Researcher: An exposed phenylalanine beside two tyrosines marks this site on a bacterial NADH dehydrogenase, the target of a 65-residue minibinder.

The target: MYPDKKKELEKYIDSLPLGSDSDRNRGFLIQSLHKAQGIFGYLPEEIQLFVAQKLKLHLSEVFGVISFYSYFTTVPVGKFKINVCTGTACFVKGADSIVGEFRRFLNIEMGETTKDMKFSLGGLRCVGACSLAPVVMVNDKVYGNVTPKKVPEILEECK

The starting binder: GNFMSAEEMKKRFKELVKEVFEKKPDISDEDKRLLMLLYRQVDQLPDSKEYLRYLIDFAEPFLEQ

In silico complex, binder last:
């Protein structure tokens, strides 16, 4: 439970000119979910239910909107999104070993996020930088010619 | 409404966003960024009238203030 963050979200929603019925309140759903995702980093079911209750909407409506608009996510996303290139050029140059080192240091699998919500590990297709293979991206930063020895250095730079 | 196609709803939303930016320059930066993000993506959204209504319902209240 994150009581300070939930109070922040509640204050925001209470500032909206909500009506007594759901028709008026539907116009505030997208911005309420946007604010909640900004505060919590994702939209867990507890927060979905909280928004639904405040706006007097059914939870199924809230989830439907979340599913329709790809901007929203219901799973934790780490502060640092680590993506290892899985293209053929990177594979032949040892991308699997690099993935293995990230899995070992972070104690997570591909597609997962660390428990402290600091790191997410994933794969991506080649980004057109095959001369730099193997490539690792951390958010918007690109690391080329990555070796397994570079992995702990990359993680140390994520503060 | 049932008398607007999904394509017409997408066009309506884009017109609303333009009108909001023209008439309500003082809305929050966060709301501006969200409106623009949705504006840039609306033509790529599925043709679901039910969910596209949420875009119109999001944008219209800015003009009623």
């Amino acid at each position: 439970m994150y009581p300070d963050k939930k109070k922040e979200l509640e204050k925001y929603i209470d500032s909206l000119p909500l009506g007594s019925d759901s028709d008026r309140n539907r116009g505030f759903l997208i911005q309420s979910l946007h604010k909640a995702q900004g505060i919590f980093g994702y939209l867990p079911e507890e927060i979905q239910l909280f928004v639904a209750q405040k706006l007097k909407l059914h939870l199924s409506e809230v989830f439907g909107v979340i599913s329709f608009y790809s901007y929203f996510t219901t799973v934790p996303v780490g502060k640092f999104k680590i993506n290892v290139c899985t293209g053929t050029a990177c594979f032949v140059k040892g991308a699997d070993s690099i993935v293995g080192e990230f899995r070992r240091f972070l104690n997570i699998e591909m597609g997962e996020t660390t428990k402290d919500m600091k790191f997410s590990l994933g794969g991506l297709r080649c980004v057109g930088a095959c001369s730099l293979a193997p490539v690792v991206m951390v958010n918007d930063k690109v690391y080329g010619n990555v070796t397994p020895k570079k992995v702990p250095e990359i993680l140390e730079e994520c503060k | 409404g049932n008398f607007m196609s999904a394509e017409e709803m997408k066009k309506r939303f884009k017109e609303l966003v333009k009108e909001v930016f023209e008439k309500k320059p003082d809305i929050s930066d966060e709301d501006k960024r969200l409106l623009m993000l949705l504006y840039r993506q609306v033509d790529q959204l599925p043709d679901s009238k039910e969910y596209l209504r949420y875009l119109i319902d999001f944008a219209e209240p800015f003009l009623e203030q």

Modeller: All structures and binding outcomes here are computed predictions, not measurements. Each step mutates the best binder so far, the reference. Mutated residues are the binder's, and the residues they touch are the target's.

Researcher: Glu30 forms a salt bridge with Lys35, Ser48 touches Phe68, and Tyr54 lies against Arg26, Leu29, Ile30 and Val65 while hydrogen-bonding to Glu61. What does Glu30Thr+Ser48Tyr+Tyr54Arg do to binding?

Modeller: Predicted binding becomes far weaker, with no reliable pose. Losing the salt bridge and the tyrosine's packing may both contribute.

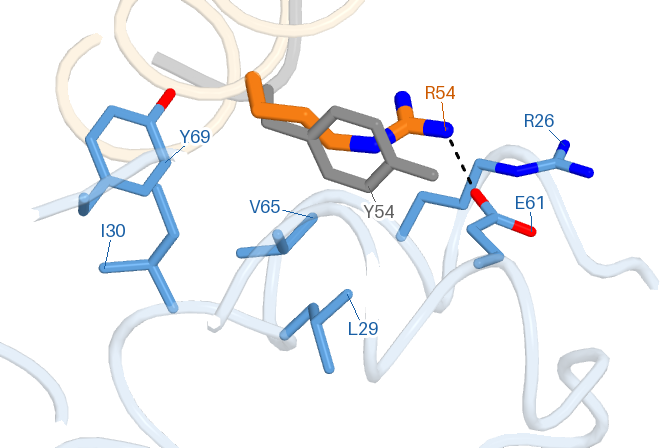
Tyr54Arg near target Arg26, Glu61 and Val65, with the old side chain gray, the new orange and the target's residues blue. Only one of the repeated predictions is pictured each time, with dashes for its possible hydrogen bonds; only those that persist from model to model count as bonds in the text.

Researcher: In helix 3, Tyr51 covers Gly64, Val65 and Phe68, while Asp57 grazes Arg26 and Gly27. How does Tyr51Leu+Asp57Glu change affinity?

Modeller: It probably lowers it, by the prediction. The pose is uncertain, but branched leucine may fit that patch poorly.

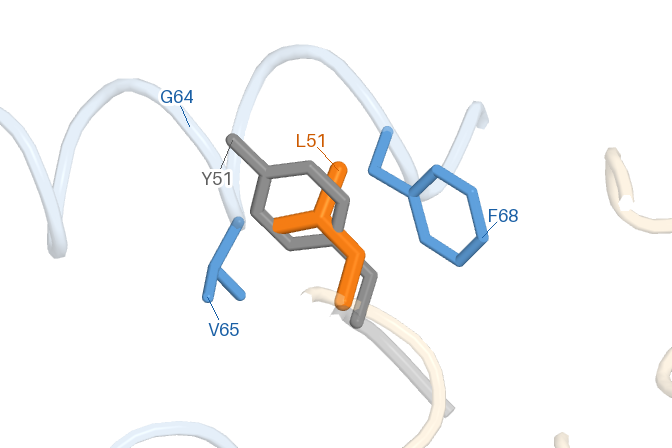
Tyr51Leu near target Gly64, Val65 and Phe68.

Researcher: Leu38, in helix 2, rests on Tyr69. Does Leu38Tyr push affinity up or down?

Modeller: Far down, as modelled. No dependable pose emerges, so I can only infer that this binder struggles to accommodate the ring.

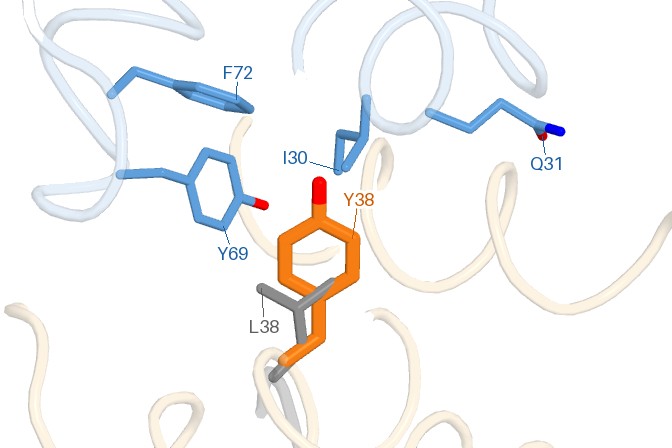
Leu38Tyr laid onto the earlier pose, near target Ile30 and Tyr69.

Researcher: Gln44 and Pro61 lack steady contacts, and Tyr51 covers the Phe68 patch. Does Gln44Arg+Tyr51Met+Pro61Asn outperform the reference?

Modeller: It is predicted to, and becomes the reference. Arg44 stays free, while Met51 touches Val65 and Phe68 and keeps a backbone hydrogen bond to Tyr69. Asn61 meets Gly27 and Phe28, hydrogen-bonding to Gly27's backbone, and binder Glu64 gains a salt bridge with Arg24. Removing proline may help helix 3 settle, though no mutation is isolated.

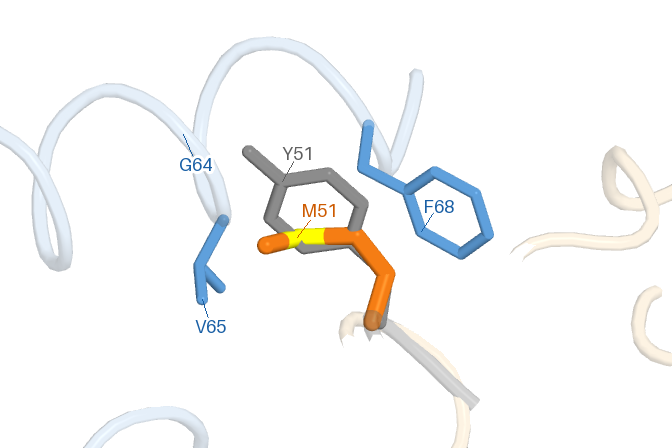
Tyr51Met near target Gly64, Val65 and Phe68.

Researcher: Characterise Met51Ser, which shortens the side chain lying on Val65 and Phe68.

Modeller: Impaired binding is predicted. Serine keeps Phe68 and the backbone bond but loses Val65, suggesting that nonpolar reach matters.

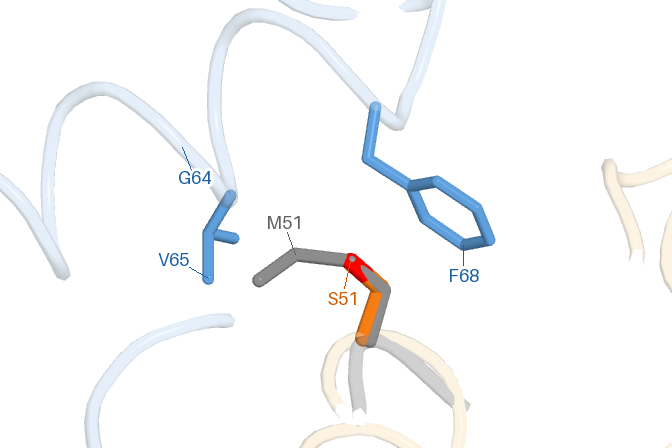
Met51Ser near target Val65 and Phe68.

Researcher: Leu52 touches Phe68, Asp57 skims Asp23, Arg26 and Gly27, and Glu64 pairs with Arg24. What follows from Leu52Ile+Asp57Thr+Glu64Pro?

Modeller: Computed binding is about unchanged, so the reference stays. Ile52 and Thr57 make only glancing contact and the salt bridge goes. Added packing by binder Met51 and Leu55 may compensate.

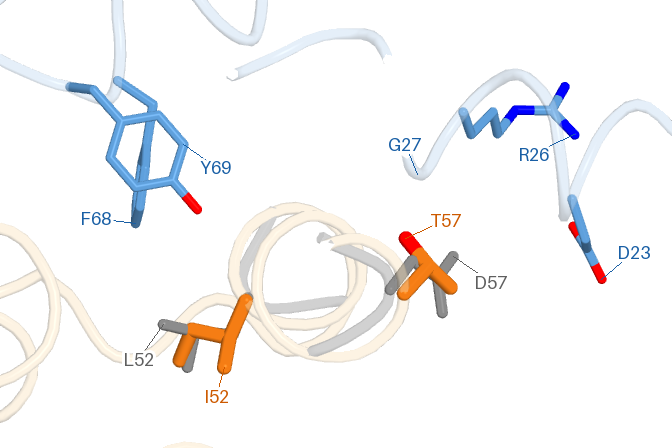
Asp57Thr and Leu52Ile near target Arg26, Gly27, Phe68 and Tyr69.

Researcher: Leu37 sits on Tyr71, and Phe58 on Ile30 and Gln31. How does Leu37Met+Phe58Met change affinity?

Modeller: It raises predicted affinity, and both mutations carry forward. Met37 keeps Tyr71 and Met58 keeps Ile30, while binder Met51, Leu55 and Phe62 gain Gly64, Ile30 and Gln31 respectively. Flexible methionines may let the helices seat more closely.

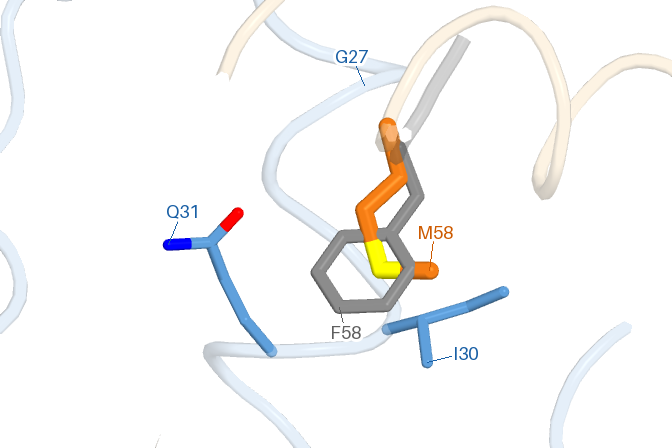
Phe58Met near target Gly27, Ile30 and Gln31.

Researcher: Leu34 nestles against Ile30, Gln31 and His34. Asn61 touches Gly27 and Phe28, and now bonds to Arg24's backbone. Up or down for Leu34Trp+Asn61Phe?

Modeller: Predicted affinity goes sharply down. Trp34 trades Gln31 for Tyr71, Phe61 meets Pro17 and Phe28 without the hydrogen bond, and binder Glu30 loses its salt bridge. The bulky rings may displace their neighbours.

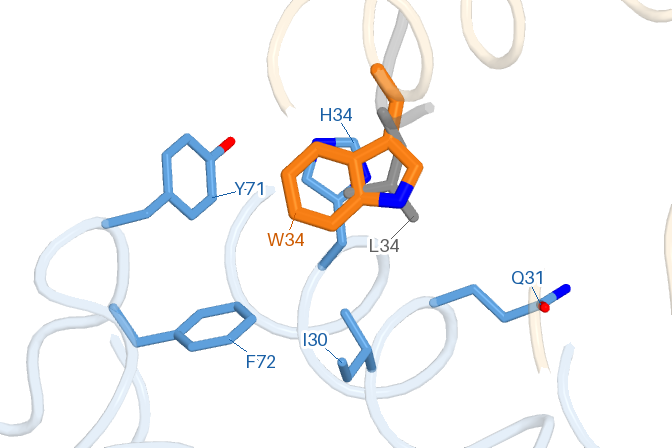
Leu34Trp near target Ile30, His34 and Tyr71.

Researcher: Glu30 engages His34 and Lys35, Leu55 touches Ile30 and Tyr69, and Phe62 meets Gln31. Does Glu30Leu+Leu55Asp+Phe62Asp beat the reference?

Modeller: No, it is predicted to fall far short, with no trustworthy pose. Burying a charge at 55 is a plausible cause, alongside removing Lys35's partner.

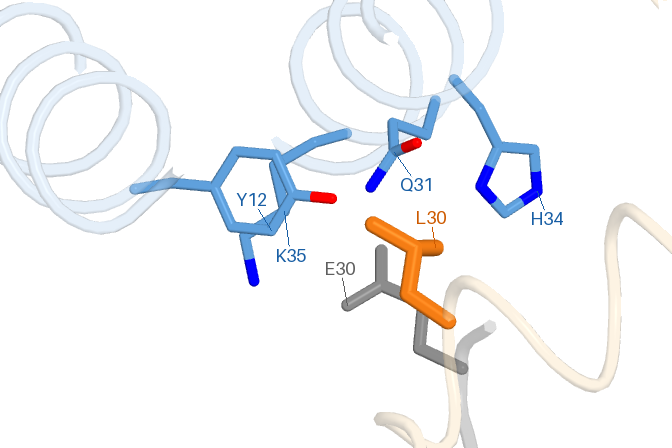
Glu30Leu laid onto the earlier pose, near target His34 and Lys35.

Researcher: Leu45, in a loop, leans on Phe68 and Tyr69. Characterise Leu45Met.

Modeller: Essentially unchanged in the prediction, so leucine stays. Methionine touches the same rings and apparently offers equivalent nonpolar cover.

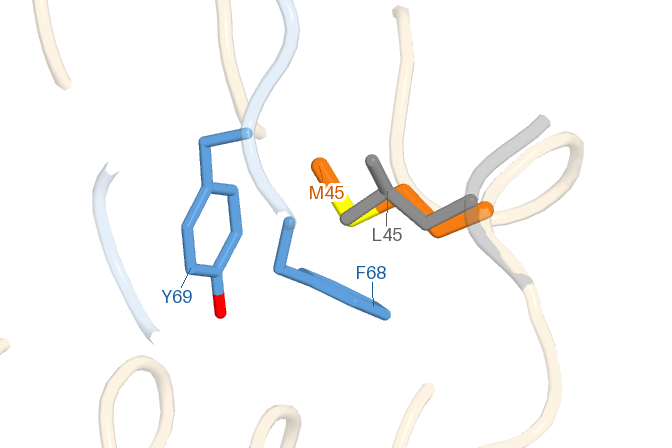
Leu45Met near target Phe68 and Tyr69.

Researcher: Asp31 brushes Tyr12, Leu34 contacts Ile30, Gln31 and His34, and Leu55 spans Ile30 and Tyr69. What does Asp31Glu+Leu34Val+Leu55Glu do?

Modeller: Modelled binding becomes much weaker, and the binder cannot be placed reliably. Again an acid at 55 may clash with nonpolar surroundings, though valine could also be too short.

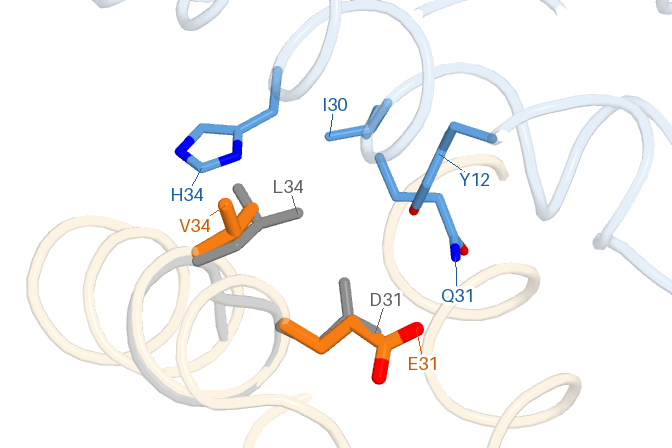
Leu34Val and Asp31Glu laid onto the earlier pose, near target Tyr12, Gln31 and His34.

Researcher: Phe3 and Lys11 have no lasting contacts, and Asp57 only skirts the surface around Arg26. How does Phe3His+Lys11Arg+Asp57Gly change affinity?

Modeller: Expected affinity stays about level, and the reference stands. His3 and Arg11 remain free and Gly57 just reaches Gly27, so these positions seem peripheral.

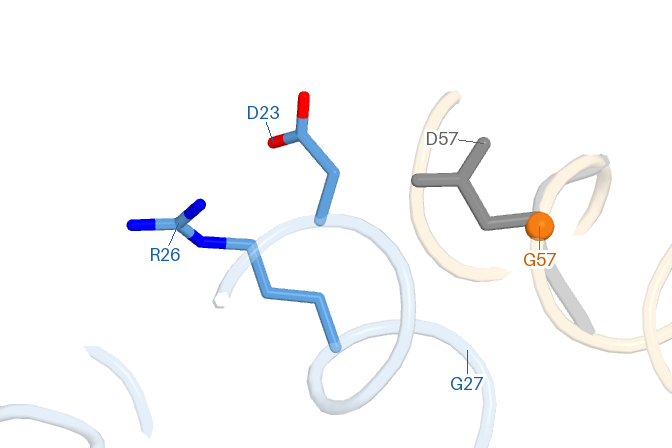
Asp57Gly near target Asp23, Arg26 and Gly27.

Researcher: Tyr54 lies against Arg26, Leu29 and Val65 and bonds to Glu61, while Phe62 touches Gln31. Which way does Tyr54Asp+Phe62Asn push affinity?

Modeller: Steeply down, as computed. Asp54 and binder Glu50 form salt bridges with Arg26, but Asn62 hardly reaches Gln31 and binder Met51 loses its backbone bond. The new charge pairs apparently cannot replace aromatic packing.

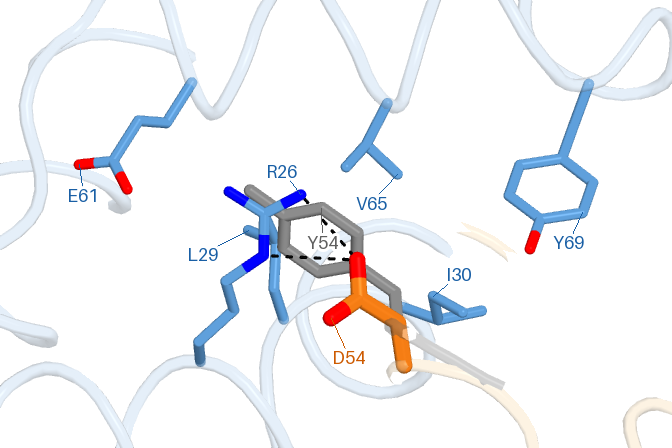
Tyr54Asp near target Arg26, Leu29, Glu61 and Val65.

Researcher: Leu38 still rests on Tyr69. Does Leu38Tyr outperform the present reference?

Modeller: Yes, predicted binding improves, and it is kept. Tyr38 touches Ile30, His34 and Tyr69 and hydrogen-bonds to His34, which binder Met37 now reaches too. The same mutation fares far worse in the starting binder, so the intervening mutations probably make room for the ring.

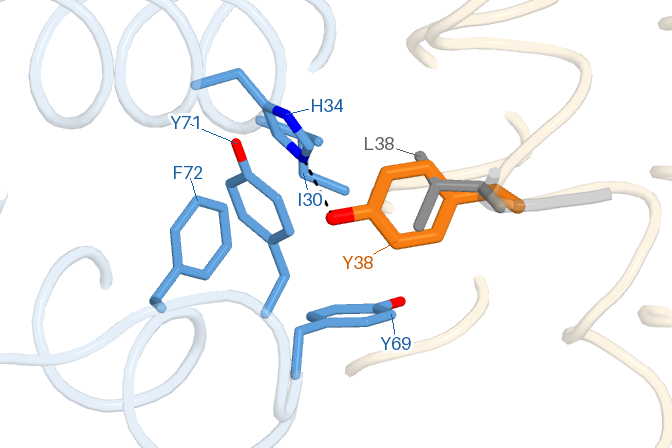
Leu38Tyr near target Ile30, His34 and Tyr69.

Researcher: Met51 covers Gly64, Val65 and Phe68. Characterise the reversal, Met51Tyr.

Modeller: Predicted binding is about the same, so methionine remains. Tyrosine makes the same contacts, suggesting that the earlier gain owes more to Tyr51Met's companion mutations.

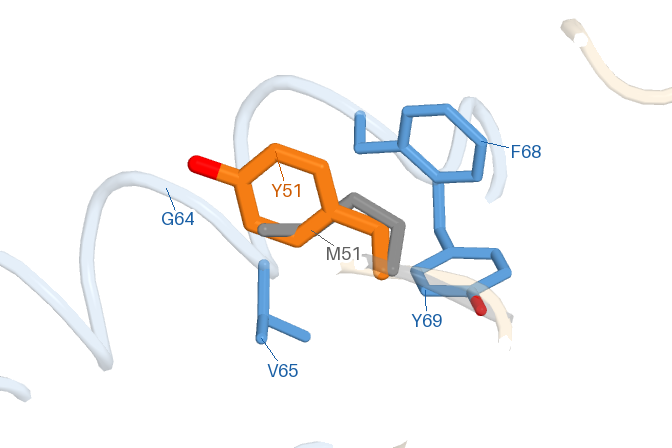
Met51Tyr near target Gly64, Val65, Phe68 and Tyr69.

Researcher: Glu64 pairs with Arg24. What consequence does Glu64Leu have?

Modeller: Next to none for computed binding, and it is not kept. Leu64 only grazes Arg24, while binder Gln65 picks up Pro17. The salt bridge seems dispensable, perhaps because water competes for it.

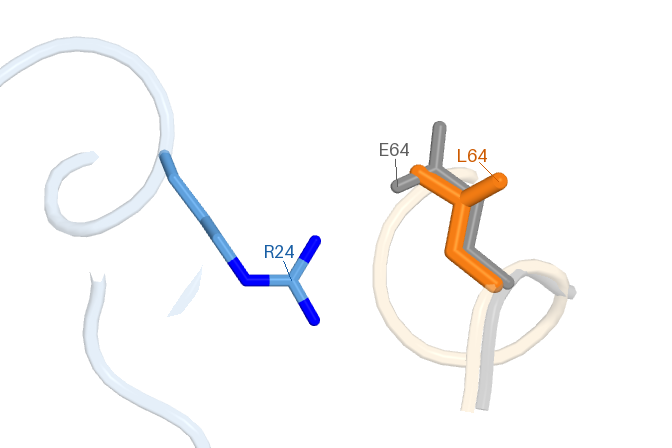
Glu64Leu near target Arg24.

Researcher: Leu34 touches Gln31 and His34, and Leu52 now merely brushes Tyr69. How does Leu34His+Leu52Tyr change affinity?

Modeller: It is predicted to lower it. The new histidine keeps target His34 but loses Gln31, Tyr52 makes little contact, and binder Met37 loses target His34. A polar ring may suit position 34 poorly, although Tyr52 could share the blame.

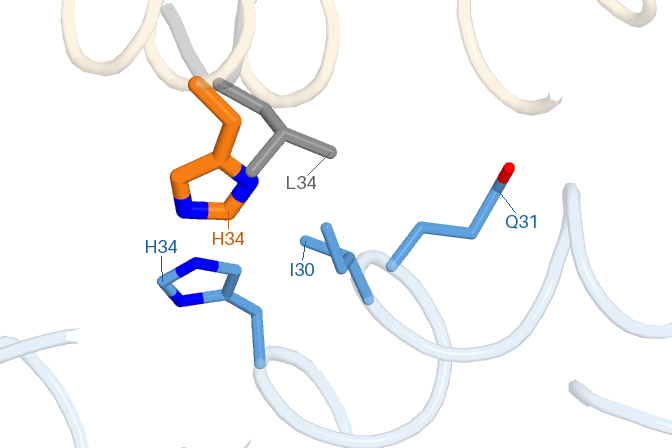
Binder Leu34His near target Ile30, Gln31 and His34.

Researcher: Which design comes out best overall?

Modeller: The one carrying Leu37Met+Leu38Tyr+Gln44Arg+Tyr51Met+Phe58Met+Pro61Asn. It is predicted to bind far better than the start, with a confidently modelled interface.

Its sequence: GNFMSAEEMKKRFKELVKEVFEKKPDISDEDKRLLMMYYRQVDRLPDSKEMLRYLIDMAENFLEQ

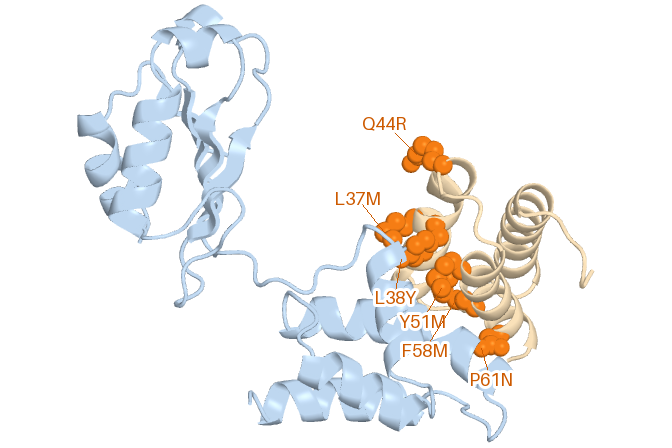
The final complex, target pale blue and binder pale orange, with side chains that differ from the start as orange spheres.

Researcher: What does this target want from a binder?

Modeller: The predictions favor nonpolar cover over target Ile30, Val65, Phe68, Tyr69 and Tyr71. On the binder, that means methionine or tyrosine at 51, leucine or methionine at 45, leucine at 55, and methionines at 37 and 58, supported only as a pair. They also favor side chains that both pack and hydrogen-bond: Tyr54 to target Glu61, Asn61 to the target backbone, and Tyr38 to target His34, provided the surrounding binder accommodates it. Binder Leu34 and Glu30 look worth keeping, while positions 57 and 64 are tolerant.

The predictions disfavor serine at 51 and, from combined mutations only, acids at 54 or 55 and bulky, shorter or polar replacements at 34. Trading close packing for extra salt bridges is not expected to help.